# A helical minibinder against benzoylsuccinyl-CoA thiolase

Target, a chain from bacterial benzoylsuccinyl-CoA thiolase: MSEQRVPAVPGLFTEEGGARVLGNRCTGCNTPYFPKAAACHNPRCAESKMEDAAFGGKGVIWSYSVADFAPPPPHKFDKPFKPYAIGVVDLECGLRLVGQMVDAPEAVKVGAPVELVIDTLYHEDDKAFTSWKFKLV

Starting binder, 70 residues: GPKFYFSFIEYLIFLNEIKDFAIELIREMKKEGASDEEIKKRLKELYKFYEEYYGYGFFDNMFDKLISEV

This is the structural model for those sequences.
């Protein structure tokens, strides 16, 4: 039987029908948010009606940073620790989203095309705990 | 303030919130006439706990680009 995949935090992303994060957007100015915002933060928009939205697909790396050392407890990570990149990605859908890169830090550069995927953060009790990530196209 | 109480996934969520809060802070400080250097200093002070966690300079590129963009 395959290893069970479990969202590391439920309710923030989905794989069914394609990898997506679950956020919202302002119905007045169409500004997207993840995590969900209680109200629109656009100072040029007076309307605060928010509707649920899912965001995924392709994007480009706008900025990134590298984590060079293992985080302290209670952080969970597969051993041995490997440095990883955190990307800030402009998705084609308009959401700027922060997430871990699948790819090794040495391969990551600003402007590189990526796609949103759901991938394993760590394993525990024969389960793979998943999160949104970005993968170089 | 908080120390070592967040799981890794909670830090991923907070990274997205830091991006949004930084934009709001930058807008407010620019409205008040602050320089880019003053804004950067303020951002790094507010998020120094996360830099201790991820490494010094971890947010520098994002903050510099946000300050320039906003």
């Amino acid at each position: 039987m395959s290893e069970q995949r479990v969202p590391a935090v439920p309710g923030l992303f989905t794989e069914e029908g394609g990898a997506r994060v679950l956020g919202n957007r302002c119905t007045g100015c169409n500004t997207p948010y993840f995590p969900k915002a209680a109200a629109c933060h656009n100072p040029r928009c007076a309307e605060s009606k928010m509707e649920d939205a899912a965001f995924g697909g392709k994007g480009v790396i706008w900025s990134y940073s590298v984590a060079d050392f293992a985080p302290p407890p209670p952080h969970k990570f597969d051993k041995p620790f490997k440095p990883y990149a955190i990307g800030v990605v402009d998705l084609e859908c308009g959401l700027r989203l922060v997430g871990q890169m699948v790819d090794a830090p040495e391969a990551v550069k600003v402007g590189a095309p990526v796609e949103l995927v759901i991938d394993t953060l760590y394993h525990e009790d024969d389960k793979a705990f998943t999160s949104w990530k970005f993968k170089l196209v | 303030g908080p120390k070592f109480y967040f799981s890794f996934i909670e830090y991923l969520i907070f990274l997205n919130e830091i991006k949004d809060f930084a934009i709001e802070l930058i807008r407010e400080m620019k409205k008040e006439g602050a320089s880019d250097e003053e804004i950067k200093k303020r951002l790094k002070e507010l998020y120094k706990f996360y830099e201790e966690y991820y490494g010094y300079g971890f947010f520098d590129n994002m903050f510099d680009k946000l300050i320039s963009e906003v």

The site consists of strands bordered by loops. The binder's first helix lies against target I86, V98 and W132 and hydrogen-bonds to the backbone at R96 and V98. Its second helix reaches the loop bearing target P72 and H75, and its third rests on target W62.

Every structure here, and the effect of every substitution, is computed rather than measured. Each mutant is compared with the working design, the best found up to that point.

## N16→G and Y54→F

This pair is predicted to destabilize the complex severely. Binder N16 lies against target F34 and V98 and hydrogen-bonds to the V98 backbone, whereas Y54 only grazes the target. Glycine has no side chain to offer and tends to weaken helices, making it the likelier cause, but the mutant yields no reliable pose to examine.

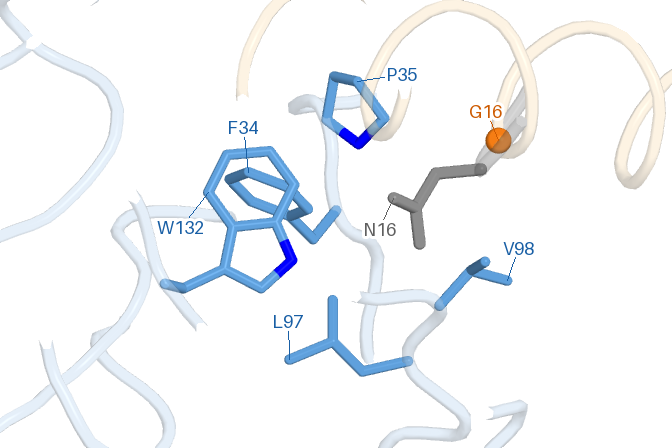
N16→G overlaid on the earlier pose near F34 and V98, with the old side chain gray, the new residue orange and target residues blue. Throughout, dashed lines are the polar contacts of just the one model drawn; the text goes by what most predictions agree on, which may be fewer bonds.

## F4→Y and K65→Y

Predicted affinity decreases sharply, and the binder's placement becomes uncertain. Binder F4 only brushes target P74, but K65 lies along target W62 and hydrogen-bonds to its backbone. A rigid tyrosine may be unable to reproduce that flexible reach.

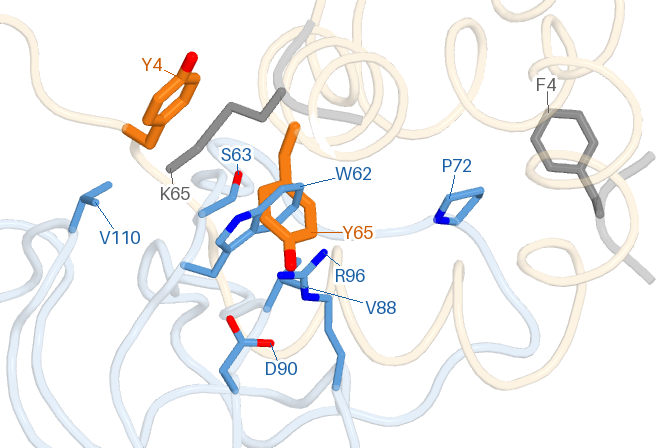
K65→Y and F4→Y superimposed on the earlier pose, with target W62, S63 and P72.

## F8→Q, N16→Y and F58→L

Together these are predicted to destabilize the complex greatly, leaving no dependable pose. All alter contact residues: binder F8 sits among target H75, Y84, Q100 and L121, N16 bonds to the V98 backbone, and F58 covers S65, V66, A67 and I86. The loss cannot be assigned to any one.

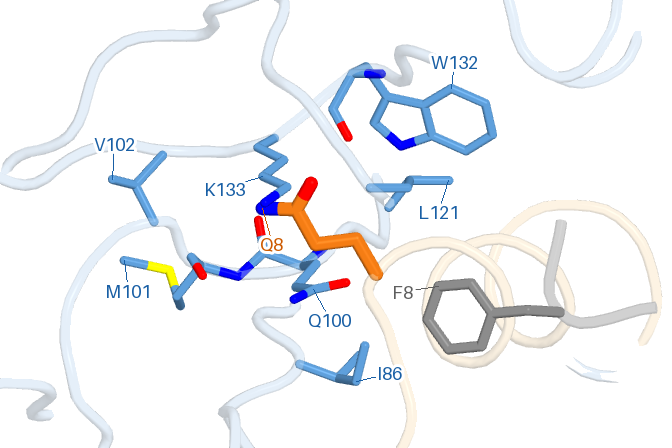
F8→Q placed on the earlier pose near target I86, Q100 and L121.

## N16→Q and K65→R

Predicted affinity increases, and this mutant becomes the working design. One methylene longer than asparagine, binder Q16 keeps the hydrogen bond to the target's V98 backbone and reaches the backbone of F34 and R96 too. R65 preserves lysine's contacts with target W62, while binder Y11 and L12 gain packing on target I86. The amide's longer reach is a plausible explanation, although arginine may contribute.

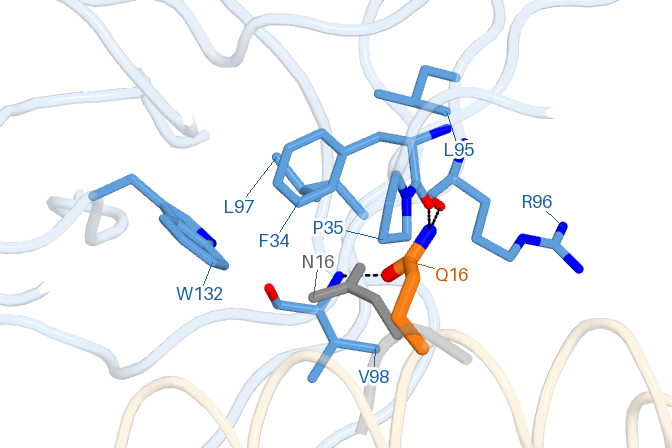
N16→Q beside target F34, R96, L97 and V98.

## Q16→N, D20→N and Y53→F

A large decrease in predicted affinity follows. Binder N16 retains the bond to target V98 but loses those to F34 and R96, and the recently gained packing on I86 disappears. Binder positions 20 and 53 keep their contacts, which suggests that the shorter amide is responsible.

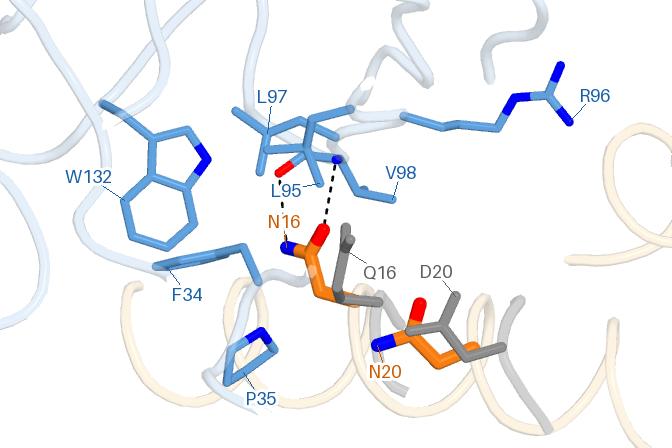
Q16→N and D20→N, with target F34, R96 and V98.

## L12→N, Q16→W and Y56→F

The complex is predicted to be much less stable, and the binder shifts. L12 gives up its packing on target I86, G99 and W132, and the asparagine replacing it takes over the bond to the V98 backbone. Binder W16 lies instead against target Y33, A37 and H41, without glutamine's hydrogen bonds, so these new contacts appear to be poor compensation. Position 56 makes no consistent contact in either form.

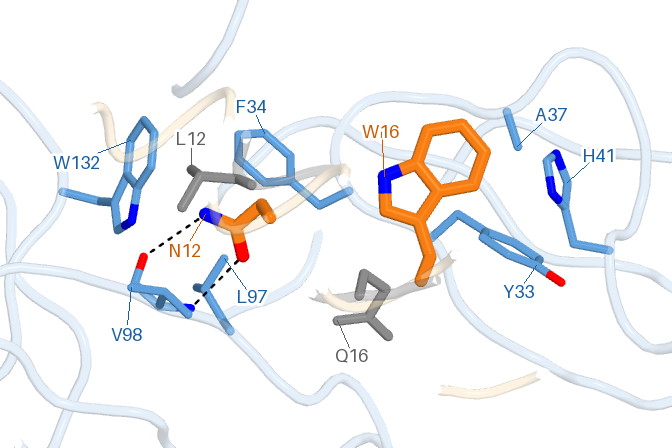
Q16→W and L12→N near target Y33, F34, H41 and V98, with the old binder overlaid on the new pose.

## F8→L and L15→Y

These substitutions are predicted to destabilize the complex markedly. Binder L8 still touches target H75 and L121 but loses Y84 and Q100. Y15 adds contact with target V88 and a hydrogen bond to S65, yet the pose moves. Losing a flat ring at 8 or adding bulk at 15 could each disturb the helix's fit.

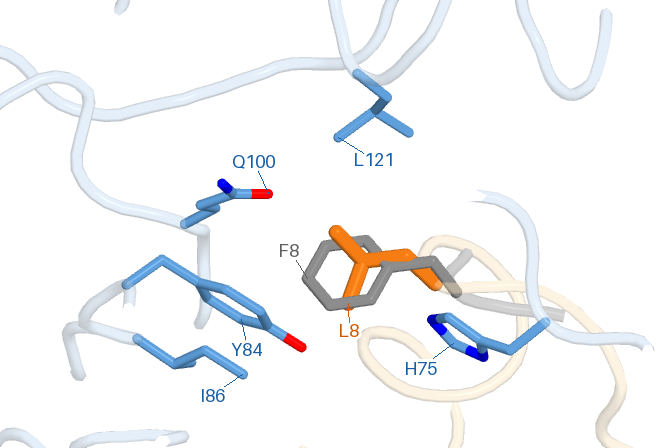
F8→L among target H75, Y84, Q100 and L121.

## Y5→P and F6→K

Predicted affinity increases, and both substitutions are carried forward. Binder Y5 had rested on target P74, and the F6 backbone had bonded to H75; their replacements touch this loop only lightly. Elsewhere, binder F8 gains target I86, E24 bonds to H41, and Y53 bonds to the P73 backbone. The local contacts do not explain the gain, though a changed binder loop may let the helices settle better.

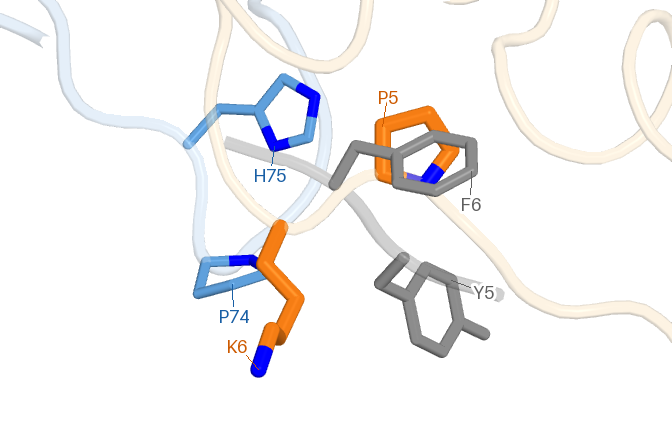
Y5→P and F6→K beside target P74 and H75, with the old binder superimposed on the new pose.

## Q16→F, Y54→R and F58→Q

Predicted affinity decreases steeply, with no trustworthy pose. Phenylalanine's side chain cannot supply the hydrogen bonds that binder Q16 makes to the target backbone. Binder Y54, which by now rests on target P72 and bonds to H75, is also lost, whereas F58 has become peripheral. Either of the first two changes could account for the result.

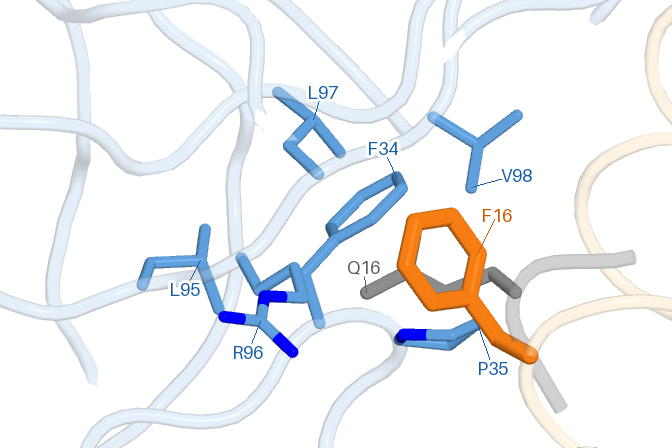
Q16→F near target F34, R96 and V98.

## L15→F and Y54→N

This mutant is predicted to destabilize the complex. Binder F15 meets target I86 and V98 just as leucine does, so the ring finds no new partner. The shorter N54 loses tyrosine's contacts with target P72 and H75, and binder Y53 loses its bond to P73. A looser hold on this loop may explain the decline.

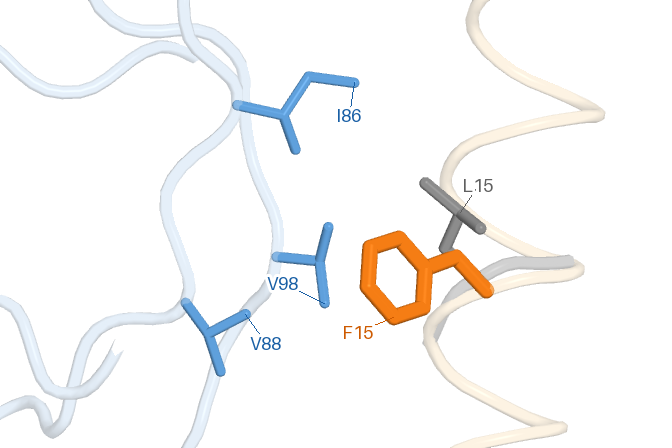
L15→F with target I86, V88 and V98.

## F8→H, L46→E and F58→M

The combination is predicted to stabilize the complex and becomes the working design. Binder H8 loses target I86 but keeps a flat ring against Y84, Q100 and L121, adding a hydrogen bond to Q100. The binder's P5 backbone also bonds to target H75. Neither E46 nor M58 contacts the target consistently. A polar ring seems to suit this partly polar pocket, although the other substitutions could act indirectly.

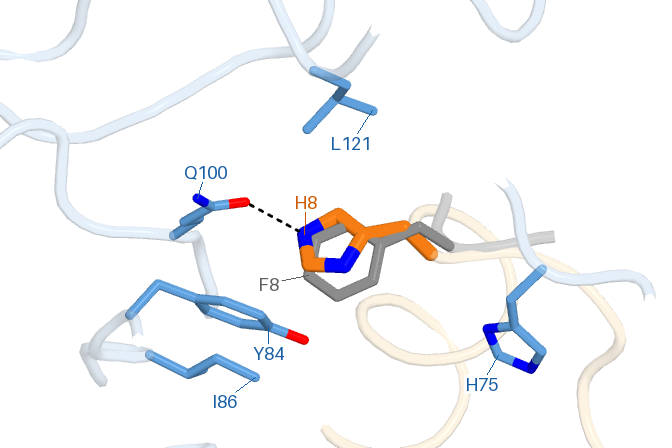
F8→H among target Y84, I86, Q100 and L121.

## L15→M and E69→D

Both are conservative, yet predicted affinity decreases substantially. Binder M15 keeps target V98 but loses I86. The shorter D69 keeps the salt bridge to target R96 but loses the hydrogen bond to W62, and binder M62 also leaves that tryptophan. Shape and reach appear to matter even when hydrophobicity and charge are preserved.

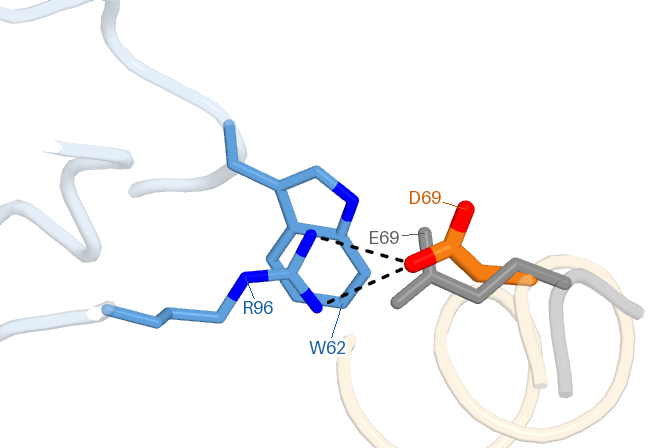
E69→D beside target W62 and R96.

## K19→E and R65→W

Strong destabilization is predicted, and no pose is well defined. Binder K19 and R65 hydrogen-bond to the target backbone at R96 and W62, respectively. Glutamate cannot donate lysine's bond, and tryptophan presents its donor on a bulky, rigid ring, so both attachments are probably compromised.

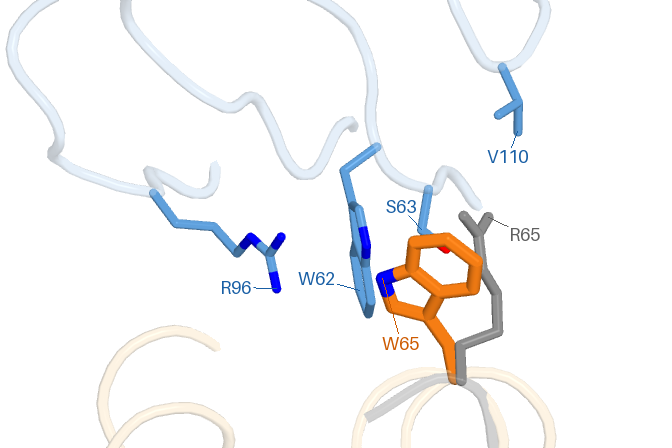
R65→W overlaid on the earlier pose near target W62, S63 and R96.

## K19→E, E24→F and E69→M

The binder has far lower predicted affinity and cannot be placed reliably. Besides the K19 donor, it loses the carboxylate of E24, which bonds to target H41, and that of E69, which engages W62 and R96. Hydrophobic side chains cannot replace these polar interactions, though the separate costs are unknown.

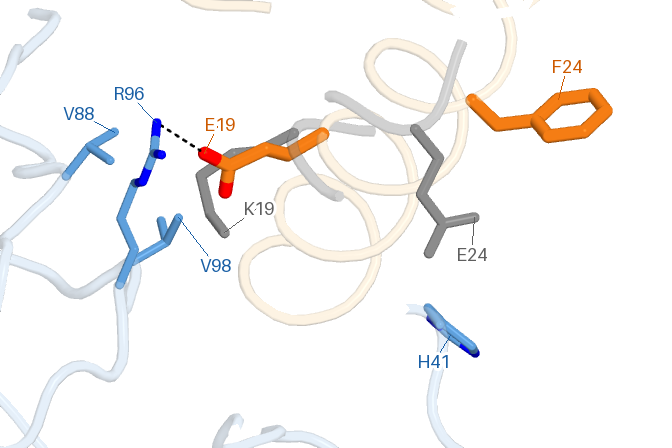
K19→E and E24→F, with target H41, R96 and V98.

## L12→Q and L66→F

This pair is predicted to destabilize the complex heavily and gives no credible pose. Glutamine puts a polar amide where binder L12 fits against target I86, G99 and W132, a largely nonpolar patch. Phenylalanine at 66 may also crowd target W62, on which leucine rests.

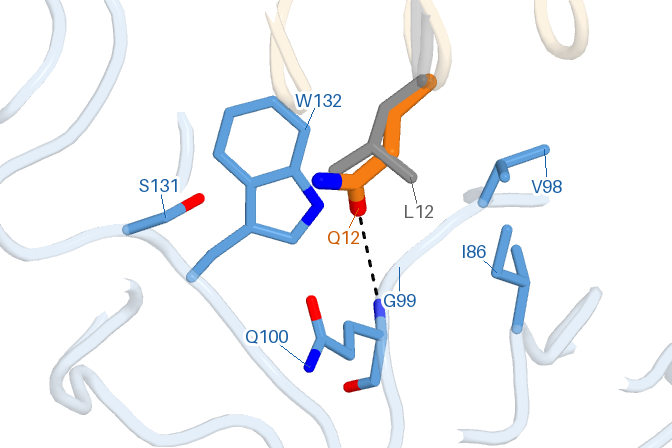
L12→Q near target I86, G99 and W132.

## K6→E, R65→H and E69→A

Predicted affinity decreases greatly. Binder E6 still touches target P74, but H65 moves from target W62 to Y64, and A69 retains only packing on W62, without the hydrogen bond or the R96 salt bridge. Binder Y11 and L12 also lose target I86. Weaker anchoring of the third helix may unsettle the first.

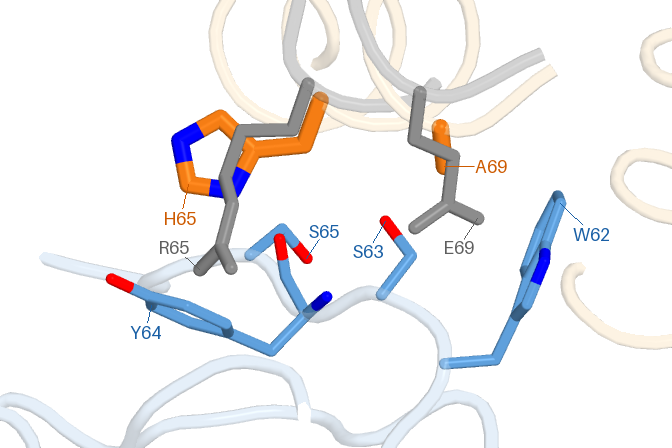
R65→H and E69→A near target W62 and Y64, with the old binder overlaid on the new pose.

## S7→N, L12→I and E17→P

The complex is predicted to be far less stable, and its geometry is unresolved. Binder S7 and E17 make only glancing contact, with target H75 and P35. However, proline at 17 probably distorts the helix beside Q16, and isoleucine's β-branch may fit target I86 and W132 less well than L12 does.

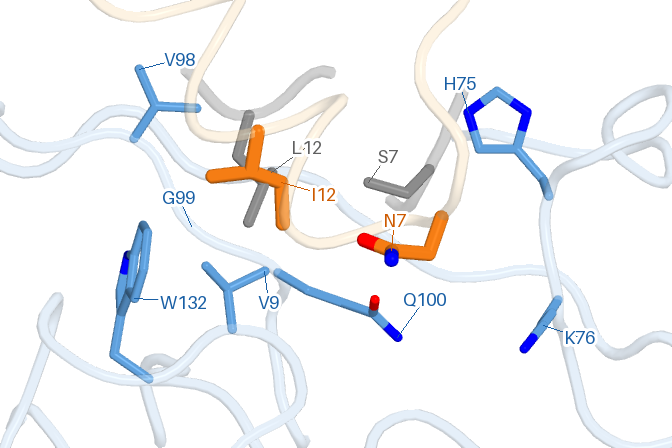
L12→I and S7→N, with target H75, G99 and W132.

## The final design

The best design carries Y5→P, F6→K, F8→H, N16→Q, L46→E, F58→M and K65→R. Its interface is modelled with confidence, and its predicted affinity is much higher than that of the starting binder.

Final sequence: GPKFPKSHIEYLIFLQEIKDFAIELIREMKKEGASDEEIKKRLKEEYKFYEEYYGYGMFDNMFDRLISEV

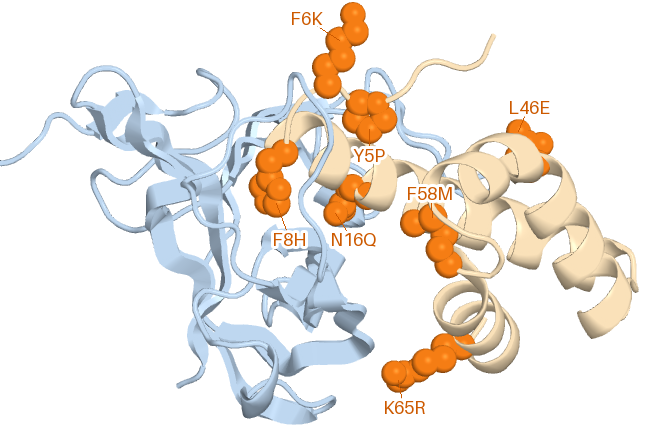
The final complex, with the target pale blue, the binder pale orange and the side chains that differ from the start as orange spheres.

## What the target asks of a binder

Because every mutant combines substitutions, the preferences at single positions are inferences. On the first helix, the predictions favor aliphatic packing: binder I9 against target V9, L121 and W132, and leucines at 12 and 15 against the patch formed by I86, V98 and W132. Position 8 appears to suit a flat ring, with histidine also able to bond to target Q100.

Around this core, they favor polar side chains long enough to reach the target's backbone: glutamine at 16 for F34, R96 and V98, lysine at 19 for R96, and arginine or lysine at 65 for W62. Binder M62 and L66 cover that tryptophan, E69 engages both it and R96, and E24 bonds to target H41.

The predictions argue against aromatic rings at binder positions 15, 16 and 65, polar residues at 12, an acid at 19, shortening or neutralizing E69, and glycine or proline in the middle of the first helix.